Client: The target is the acyl-coenzyme A thioesterase PaaI, or possibly one domain of it: MSSSSGIFHQTKIEAFLRFVRSPFKAFFYFAAKLPAAWLAGVRVQALSTEECTTSVPFRWLSQNPFRSTYFACLAMAGELSNGLLAMLYVQAAPRRVSMLVVHVAATFHKKAVSRTTFHCADGQRIADAIAQTISTGQPVTLVTQAEGHSDNGTPIASFIITWSFKAAAP

My starting design is this 70-residue minibinder: DEYEEIMEFLREDTGIDEEELKQRLAEAALVFMRENGADPEEIEAVRRAIERGDVEEFFRLFERFFERRS

Co-folded model of the target and the binder:
């Protein structure tokens, strides 16, 4: 079994990080690829090989009828914190790898009435899962999580996301 | 240069036709300006640059506005 992050093209990792870390370039990236999240105001706050932080505002476009952030907008931001790490490694992989969300579980702790920030620290686990599907040629399932907090640290929502990664044949 | 870098990255990542990508980016820029309080003259200048195909001017005007608002 190989779990080495050495199989990934380091130059592609660095280029992706530079691109997404630029607010101007990231704006266009999300407008082209994720227009719903872009419209809802979902933003990438930080991205490294190990972790990702995203956020979603409390605004008219992201509100539900009860004056809190629409849960689908919370889900978009939460999922993106995990999915962006997966995309980072997939685009840098030596073979084509598909990624798919097969299950989402959510727990809502408090009403979201301000900006909610989601954090995922599963980067190495995601890299290992992608390396494993490349090594074995079999689908690999991975459970990741995103923890969402308000600006003052109050827990808002937690997402548990189950991924399936599958390398294409050589 | 910066426009070319963005277009190349997005074309490789998405596989979307270049003309469609240009249209999406132009639409996104105009929506952002309207939502973030751009003066009508600013919006019109960007729109004219888009209509002329003046990519360099489009990017210069929009980036200036974007940096002020972000």
């Amino acid at each position: 079994m190989s779990s080495s992050s050495g199989i990934f093209h380091q130059t592609k990792i660095e280029a992706f990080l530079r691109f997404v870390r630029s607010p101007f370039k990231a704006f266009f990236y999300f407008a082209a690829k994720l227009p719903a999240a872009w419209l809802a105001g979902v933003r990438v706050q930080a991205l490294s090989t190990e972790e990702c932080t995203t956020s979603v505002p409390f605004r008219w476009l992201s509100q539900n009828p009860f004056r809190s952030t629409y849960f689908a907008c919370l889900a978009m931001a939460g999922e993106l914190s995990n999915g962006l790490l997966a995309m980072l490694y997939v685009q840098a992989a030596p073979r084509r790898v598909s990624m798919l969300v097969v299950h989402v579980a959510a727990t809502f702790h408090k009403k979201a009435v301000s900006r909610t920030t989601f954090h995922c620290a599963d980067g190495q686990r995601i890299a290992d899962a992608i390396a494993q599907t490349i090594s074995t040629g079999q689908p690999v399932t991975l459970v990741t999580q995103a923890e969402g907090h308000s600006d003052n640290g109050t827990p808002i929502a937690s997402f548990i996301i189950t991924w399936s990664f599958k390398a294409a044949a050589p | 240069d910066e426009y070319e870098e963005i277009m190349e990255f997005l074309r490789e990542d998405t596989g979307i036709d270049e003309e469609e990508l240009k249209q999406r980016l132009a639409e996104a820029a105009l929506v952002f300006m309207r939502e973030n309080g751009a003066d009508p003259e600013e919006i019109e200048a960007v729109r004219r640059a888009i209509e002329r195909g003046d990519v360099e001017e489009f990017f210069r005007l929009f980036e200036r506005f974007f940096e002020r608002r972000s």

What is the site like?

Consultant: It is largely helical and greasy, with target F16, F19, F24, F27, F28, Y29 and W38 alongside K25 and K33. Binder helices 1, 2 and 4 lie against it. All structures and binding effects here are computed, not measured.

Client: Binder E63, on helix 4, rests against target F24. Is E63V deleterious to binding?

Consultant: Yes, it is predicted to be. Valine still meets F24, so the contacts don't explain the loss.

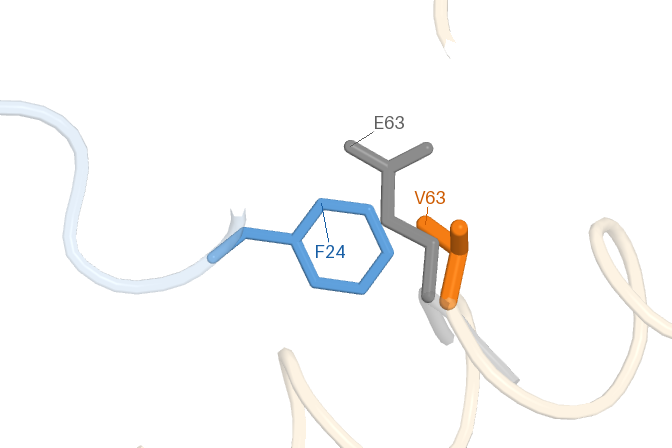
E63V beside target F24, with the old side chain gray, the new one orange and target residues blue. The close-ups each come from a single predicted structure, whose polar contacts are dashed; the description keeps to bonds found in a majority of the models.

Client: Binder E5 forms a salt bridge with target K25. I6 touches target F19, F24, K25 and F28, F32 touches F27, and F59 touches F24 and F28. Is E5Y+I6H+F32Y+F59Y a stronger binder, a weaker one, or no change?

Consultant: Much weaker in the prediction, with no reliable placement. Removing a charge pair while pushing polar groups into greasy packing may be responsible.

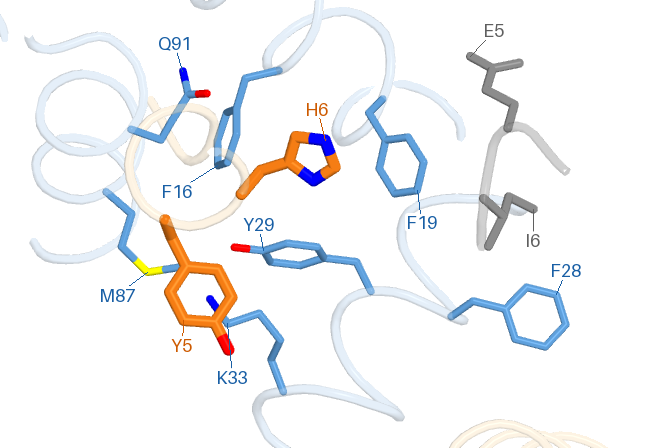
I6H and E5Y, overlaid on the earlier pose, with target F16, F19, F28 and Y29.

Client: Binder A29, on helix 2, grazes target F27. Does A29L damage the interface?

Consultant: Yes, predicted binding suffers badly, and the docking becomes uncertain. There is probably no room for leucine.

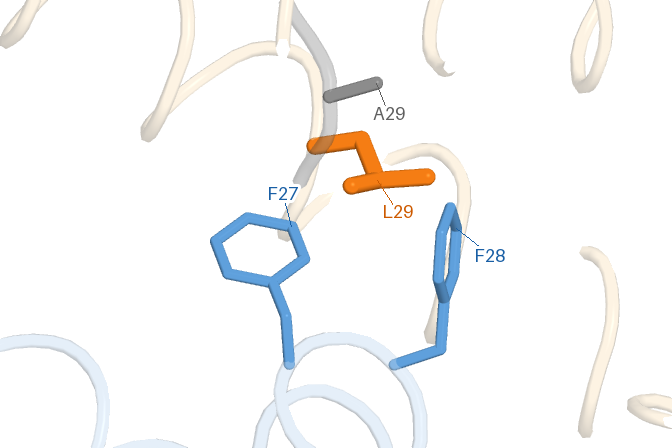
A29L with target F27 and F28.

Client: Binder F9 lies against target F16, F19 and Y29, while L21 brushes target A32. F9M+L21E: gain, loss, or wash?

Consultant: A large predicted loss, without a dependable pose. Methionine may replace the ring poorly, or glutamate may disturb helix 2.

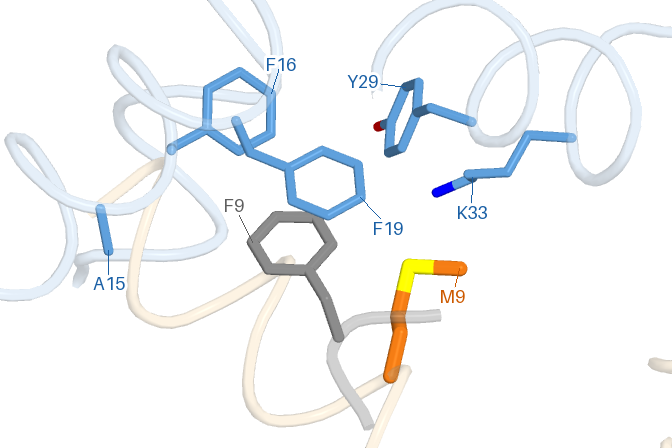
F9M, overlaid on the earlier pose, with target F16, F19 and Y29.

Client: Binder E2 touches target F24, L25 touches F28, and I6 and F59 touch both. How does E2Q+I6V+L25M+F59M compare with the best design so far?

Consultant: Its predicted affinity is a close match. Binder V6 loses target F24, but the other three keep their partners, probably because greasy positions stay greasy. We keep the starting design.

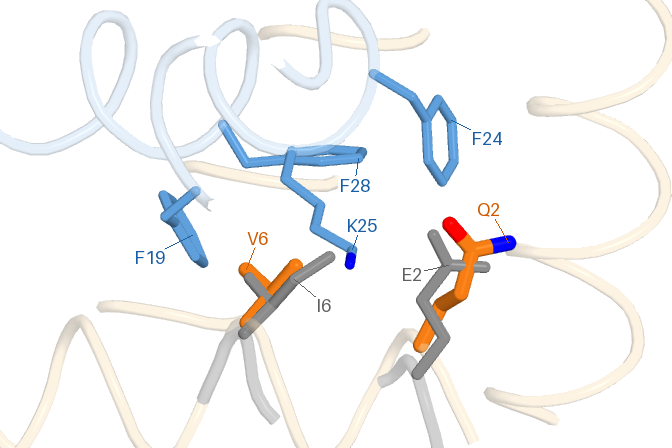
I6V and E2Q with target F19, F24, K25 and F28.

Client: Back to binder E63, against target F24. Is E63Y deleterious?

Consultant: No, it is predicted neutral. Tyrosine meets F24 while binder E2 loses it, and the extra ring apparently adds little.

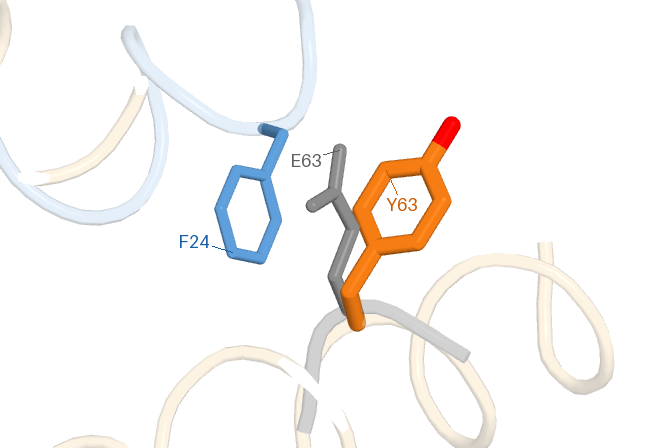
E63Y with target F24.

Client: Binder E2, I6 and F59 all touch target F24, and F66 covers P23, F24 and F27. Is E2Q+I6V+F59L+F66K stronger, weaker, or unchanged?

Consultant: Far weaker as modelled, with no settled pose. E2Q and I6V are tolerated in another variant, so suspicion falls on helix 4, particularly a charge replacing the F66 ring.

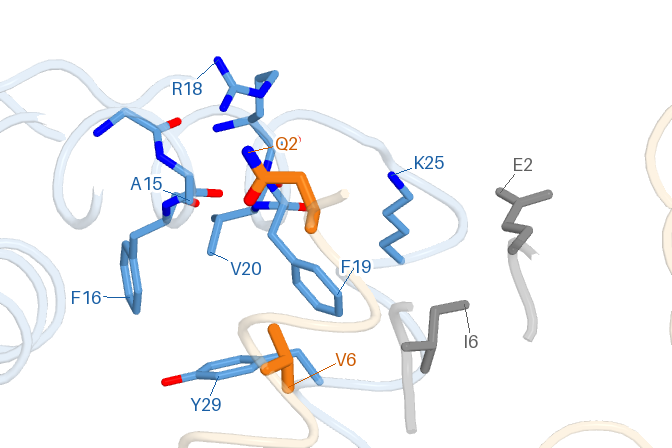
I6V and E2Q, overlaid on the earlier pose, with target F16, F19, K25 and Y29.

Client: Binder F59 and F66 together cover target P23, F24, F27 and F28. Does F59I+F66A hurt the interface?

Consultant: Yes, predicted binding suffers severely, and no trustworthy complex emerges. Alanine probably leaves a hollow, though isoleucine may share the blame.

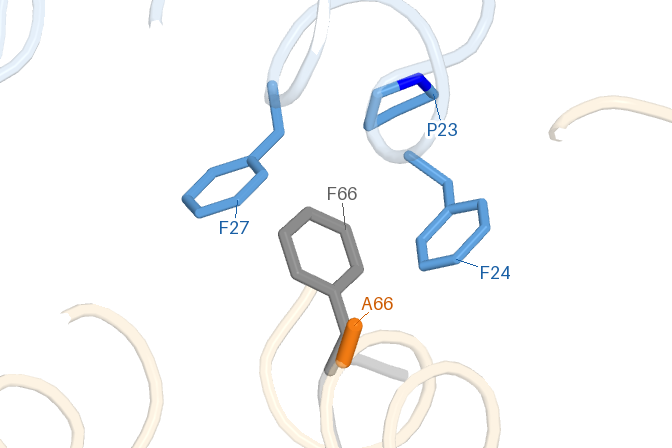
F66A, overlaid on the earlier pose, with target P23, F24 and F27.

Client: Binder F32 sits against target F27. F32V: gain, loss, or wash?

Consultant: A predicted loss. Valine touches F27 and W38, but binder F9 and L10 lose target Y29, and binder A28 trades W38 for A31. The smaller side chain seems to let the binder shift.

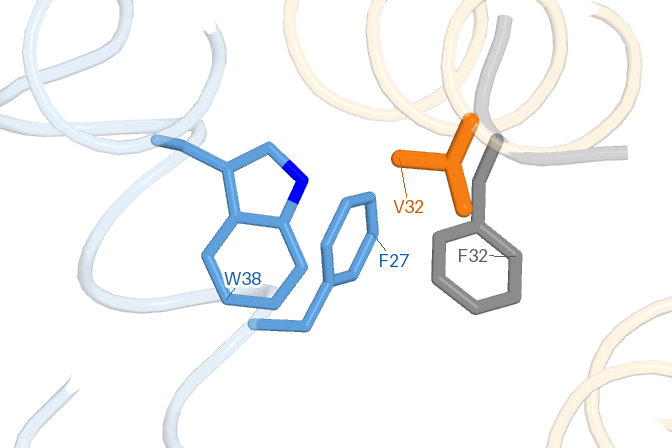
F32V with target F27 and W38.

Client: Binder L25, on helix 2, meets target F28. How does L25F compare?

Consultant: It far outperforms the start in predicted affinity and becomes the best design so far. Phenylalanine keeps F28, while binder L21, R24 and A28 settle against target A31 or A32, although contacts with Y29 and W38 are lost. It may fit this space better than leucine does.

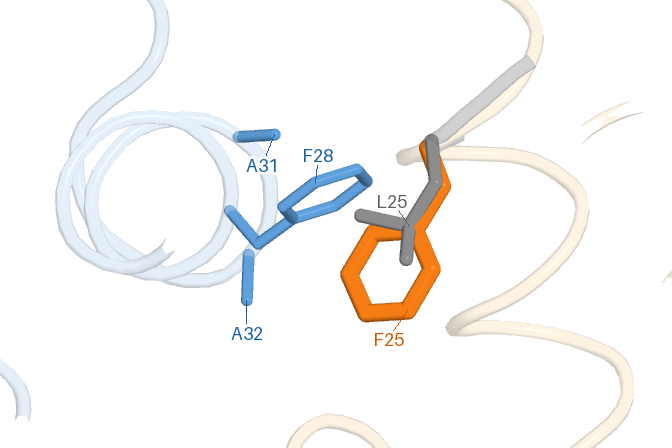
L25F with target F28, A31 and A32.

Client: Binder V31 now only skims target L39. Is V31I deleterious?

Consultant: No, it is computed to be neutral. Isoleucine reaches target W38, apparently too little to matter, so L25F alone stays.

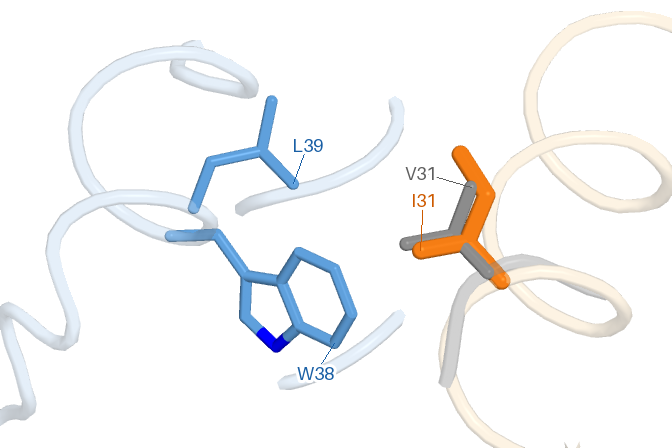
V31I with target W38 and L39.

Client: Binder L10 touches target F19, F28, Y29 and A32, and D13 forms a salt bridge with K33. Binder V31 skims L39, and E63 meets F24. Is L10V+D13Q+V31I+E63K stronger, weaker, or unchanged?

Consultant: Stronger by prediction, so all four carry forward. Binder V10 gives up A32, I31 reaches W38, and K63 keeps F24. Binder Q13 lies against target F16, Y29 and Q91, hydrogen-bonding to Q91 and through a backbone contact to K33. An uncharged amide may suit this partly aromatic spot, but its contribution isn't isolated.

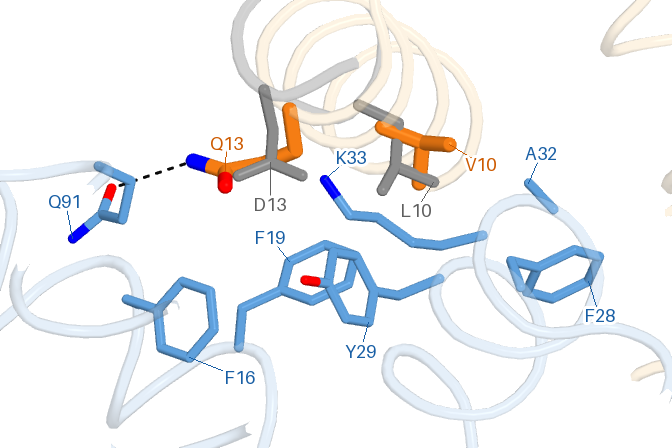
L10V and D13Q with target F16, F19, Y29, K33 and Q91.

Client: Binder I16, in a loop, grazes target A32, and F25 meets F28. Does I16L+F25I damage the interface?

Consultant: No, predicted binding holds, though we keep neither. Binder I25 retains F28, while E5 loses its salt bridge to target K25. A ring appears dispensable at position 25 in this setting.

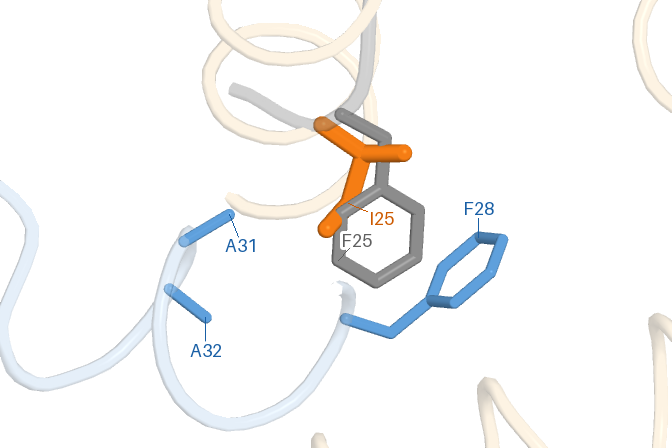
F25I with target F28, A31 and A32.

Client: Binder D1 has no steady partner, and R24 hydrogen-bonds to the backbone of target A32. D1S+R24I: gain, loss, or wash?

Consultant: A predicted gain, giving a new best design so far. Binder I24 nestles against A32, while S1 stays unengaged. Nonpolar packing on alanine plausibly outweighs the hydrogen bond, though D1S may contribute.

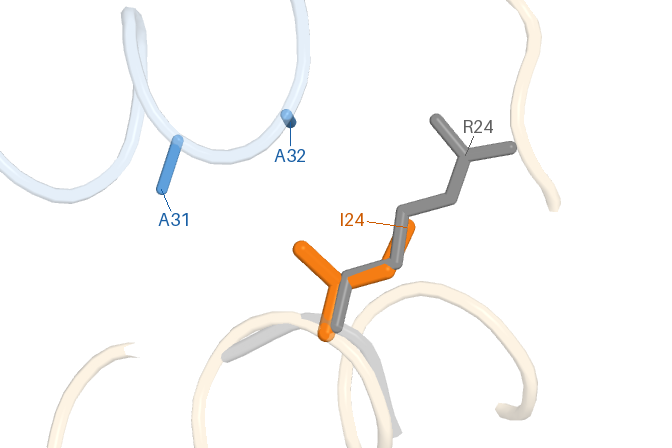
R24I with target A31 and A32.

Client: Binder I16 grazes target A32, F25 meets F28, and Q23 and E44 have no steady partners. How does I16F+Q23R+F25L+E44R compare?

Consultant: It falls far short in predicted affinity. The contacts scarcely change and don't explain it, but undoing L25F is a likely contributor.

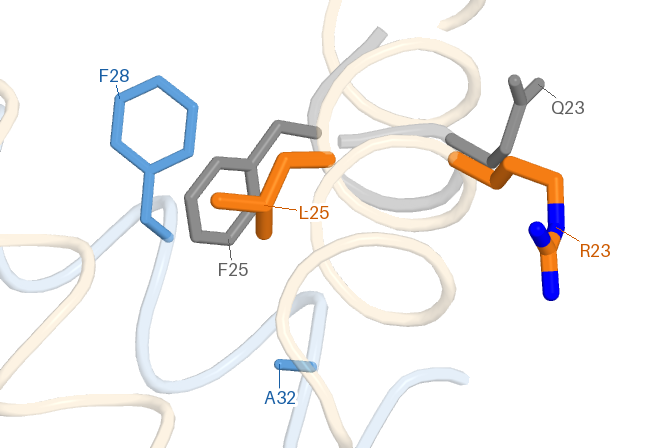
F25L and Q23R with target F28 and A32.

Client: Binder K63 rests on target F24, while R69 makes no lasting contact. Is K63G+R69N deleterious?

Consultant: No, it is predicted neutral and isn't kept. Glycine hardly reaches F24, suggesting that this side chain contributes little.

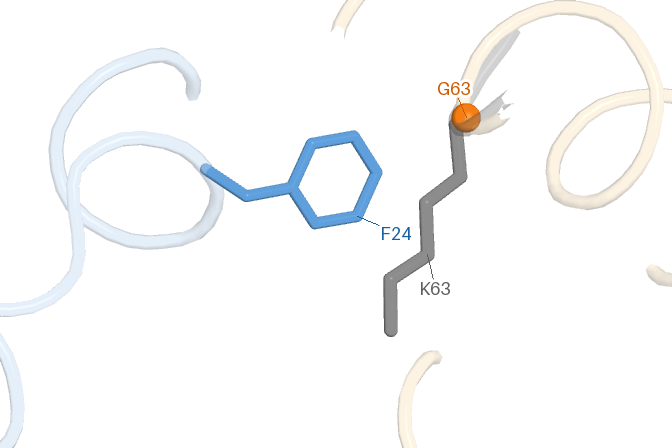
K63G with target F24.

Client: Binder Q13 touches target F16 and Y29 and hydrogen-bonds to K33 and Q91. Binder L21 brushes A32, I31 meets W38, and K63 meets F24. Is Q13L+L21F+I31T+K63R stronger, weaker, or unchanged?

Consultant: Much weaker as computed. Binder F21 settles on A32 and R63 keeps F24, but L13 loses the hydrogen bonds and T31 leaves W38. Binder F9 and V10 also slip off target Y29. Lost anchoring on helices 1 and 2 is a plausible cause.

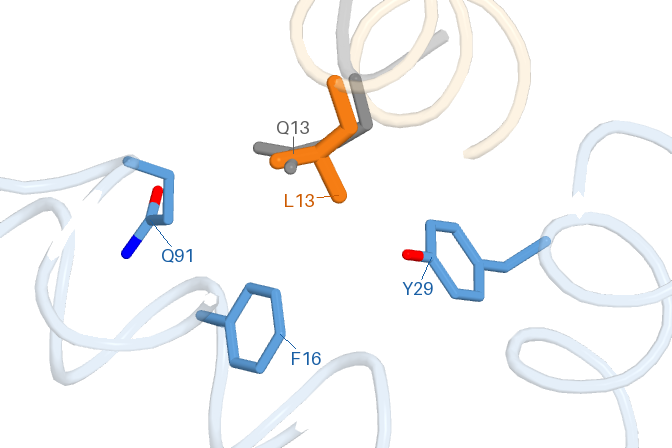
Q13L with target F16, Y29 and Q91.

Client: Binder F9 touches target F16, F19 and Y29, and T14 touches K33. Binder F62 covers F24, F27 and F28, and K63 meets F24. Does F9L+T14I+F62M+K63T damage the interface?

Consultant: Yes, predicted binding suffers greatly, and the pose is unresolved. Removing rings from both aromatic clusters is the likeliest reason.

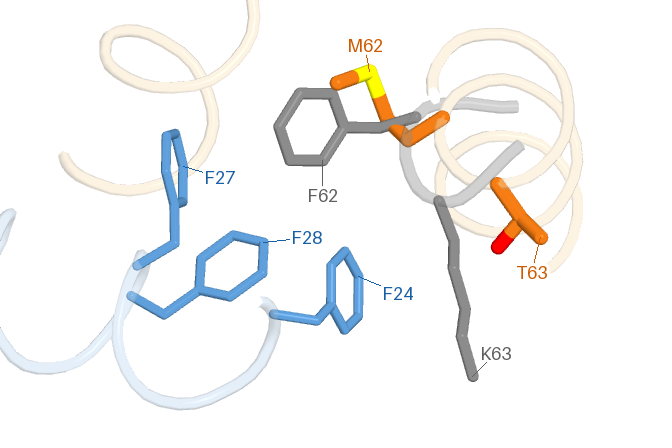
F62M and K63T, overlaid on the earlier pose, with target F24, F27 and F28.

Client: Which design is best overall?

Consultant: The one carrying D1S+L10V+D13Q+R24I+L25F+V31I+E63K, predicted to bind far better than the start, with a confidently modelled interface: SEYEEIMEFVREQTGIDEEELKQIFAEAALIFMRENGADPEEIEAVRRAIERGDVEEFFRLFKRFFERRS

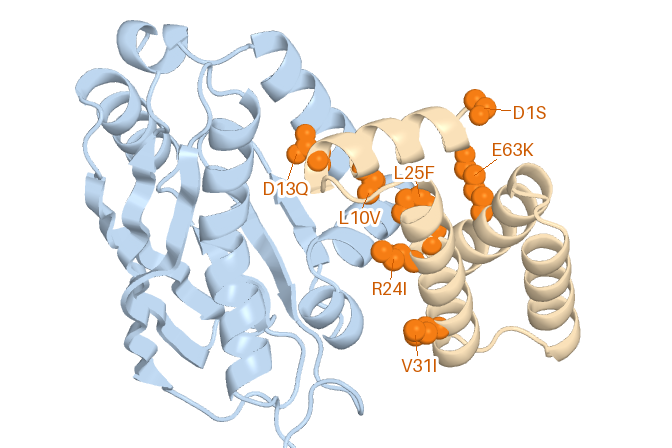
The final complex, target pale blue and binder pale orange, with side chains that differ from the start as orange spheres.

Client: So what does this target want?

Consultant: The predictions favor broad hydrophobic cover of its aromatic residues. Binder F9 meets target F16, F19 and Y29, supported by I6 and V10. Binder F32, F59, F62 and F66 cover target F24, F27 and F28 between them. Methionine is tolerated at 59, but every variant replacing F9, F32, F62 or F66 fares worse, although only F32 is tested alone.

At binder position 25, phenylalanine clearly beats leucine against target F28, and isoleucine also serves in one combination. The favored combinations put glutamine at 13 near target Q91 and K33, isoleucine at 24 against A32, and isoleucine at 31 against W38. Position 63 accepts varied side chains, though valine does worse.

The predictions argue against enlarging binder A29, shrinking the main rings, or putting polar and charged groups into the greasy center.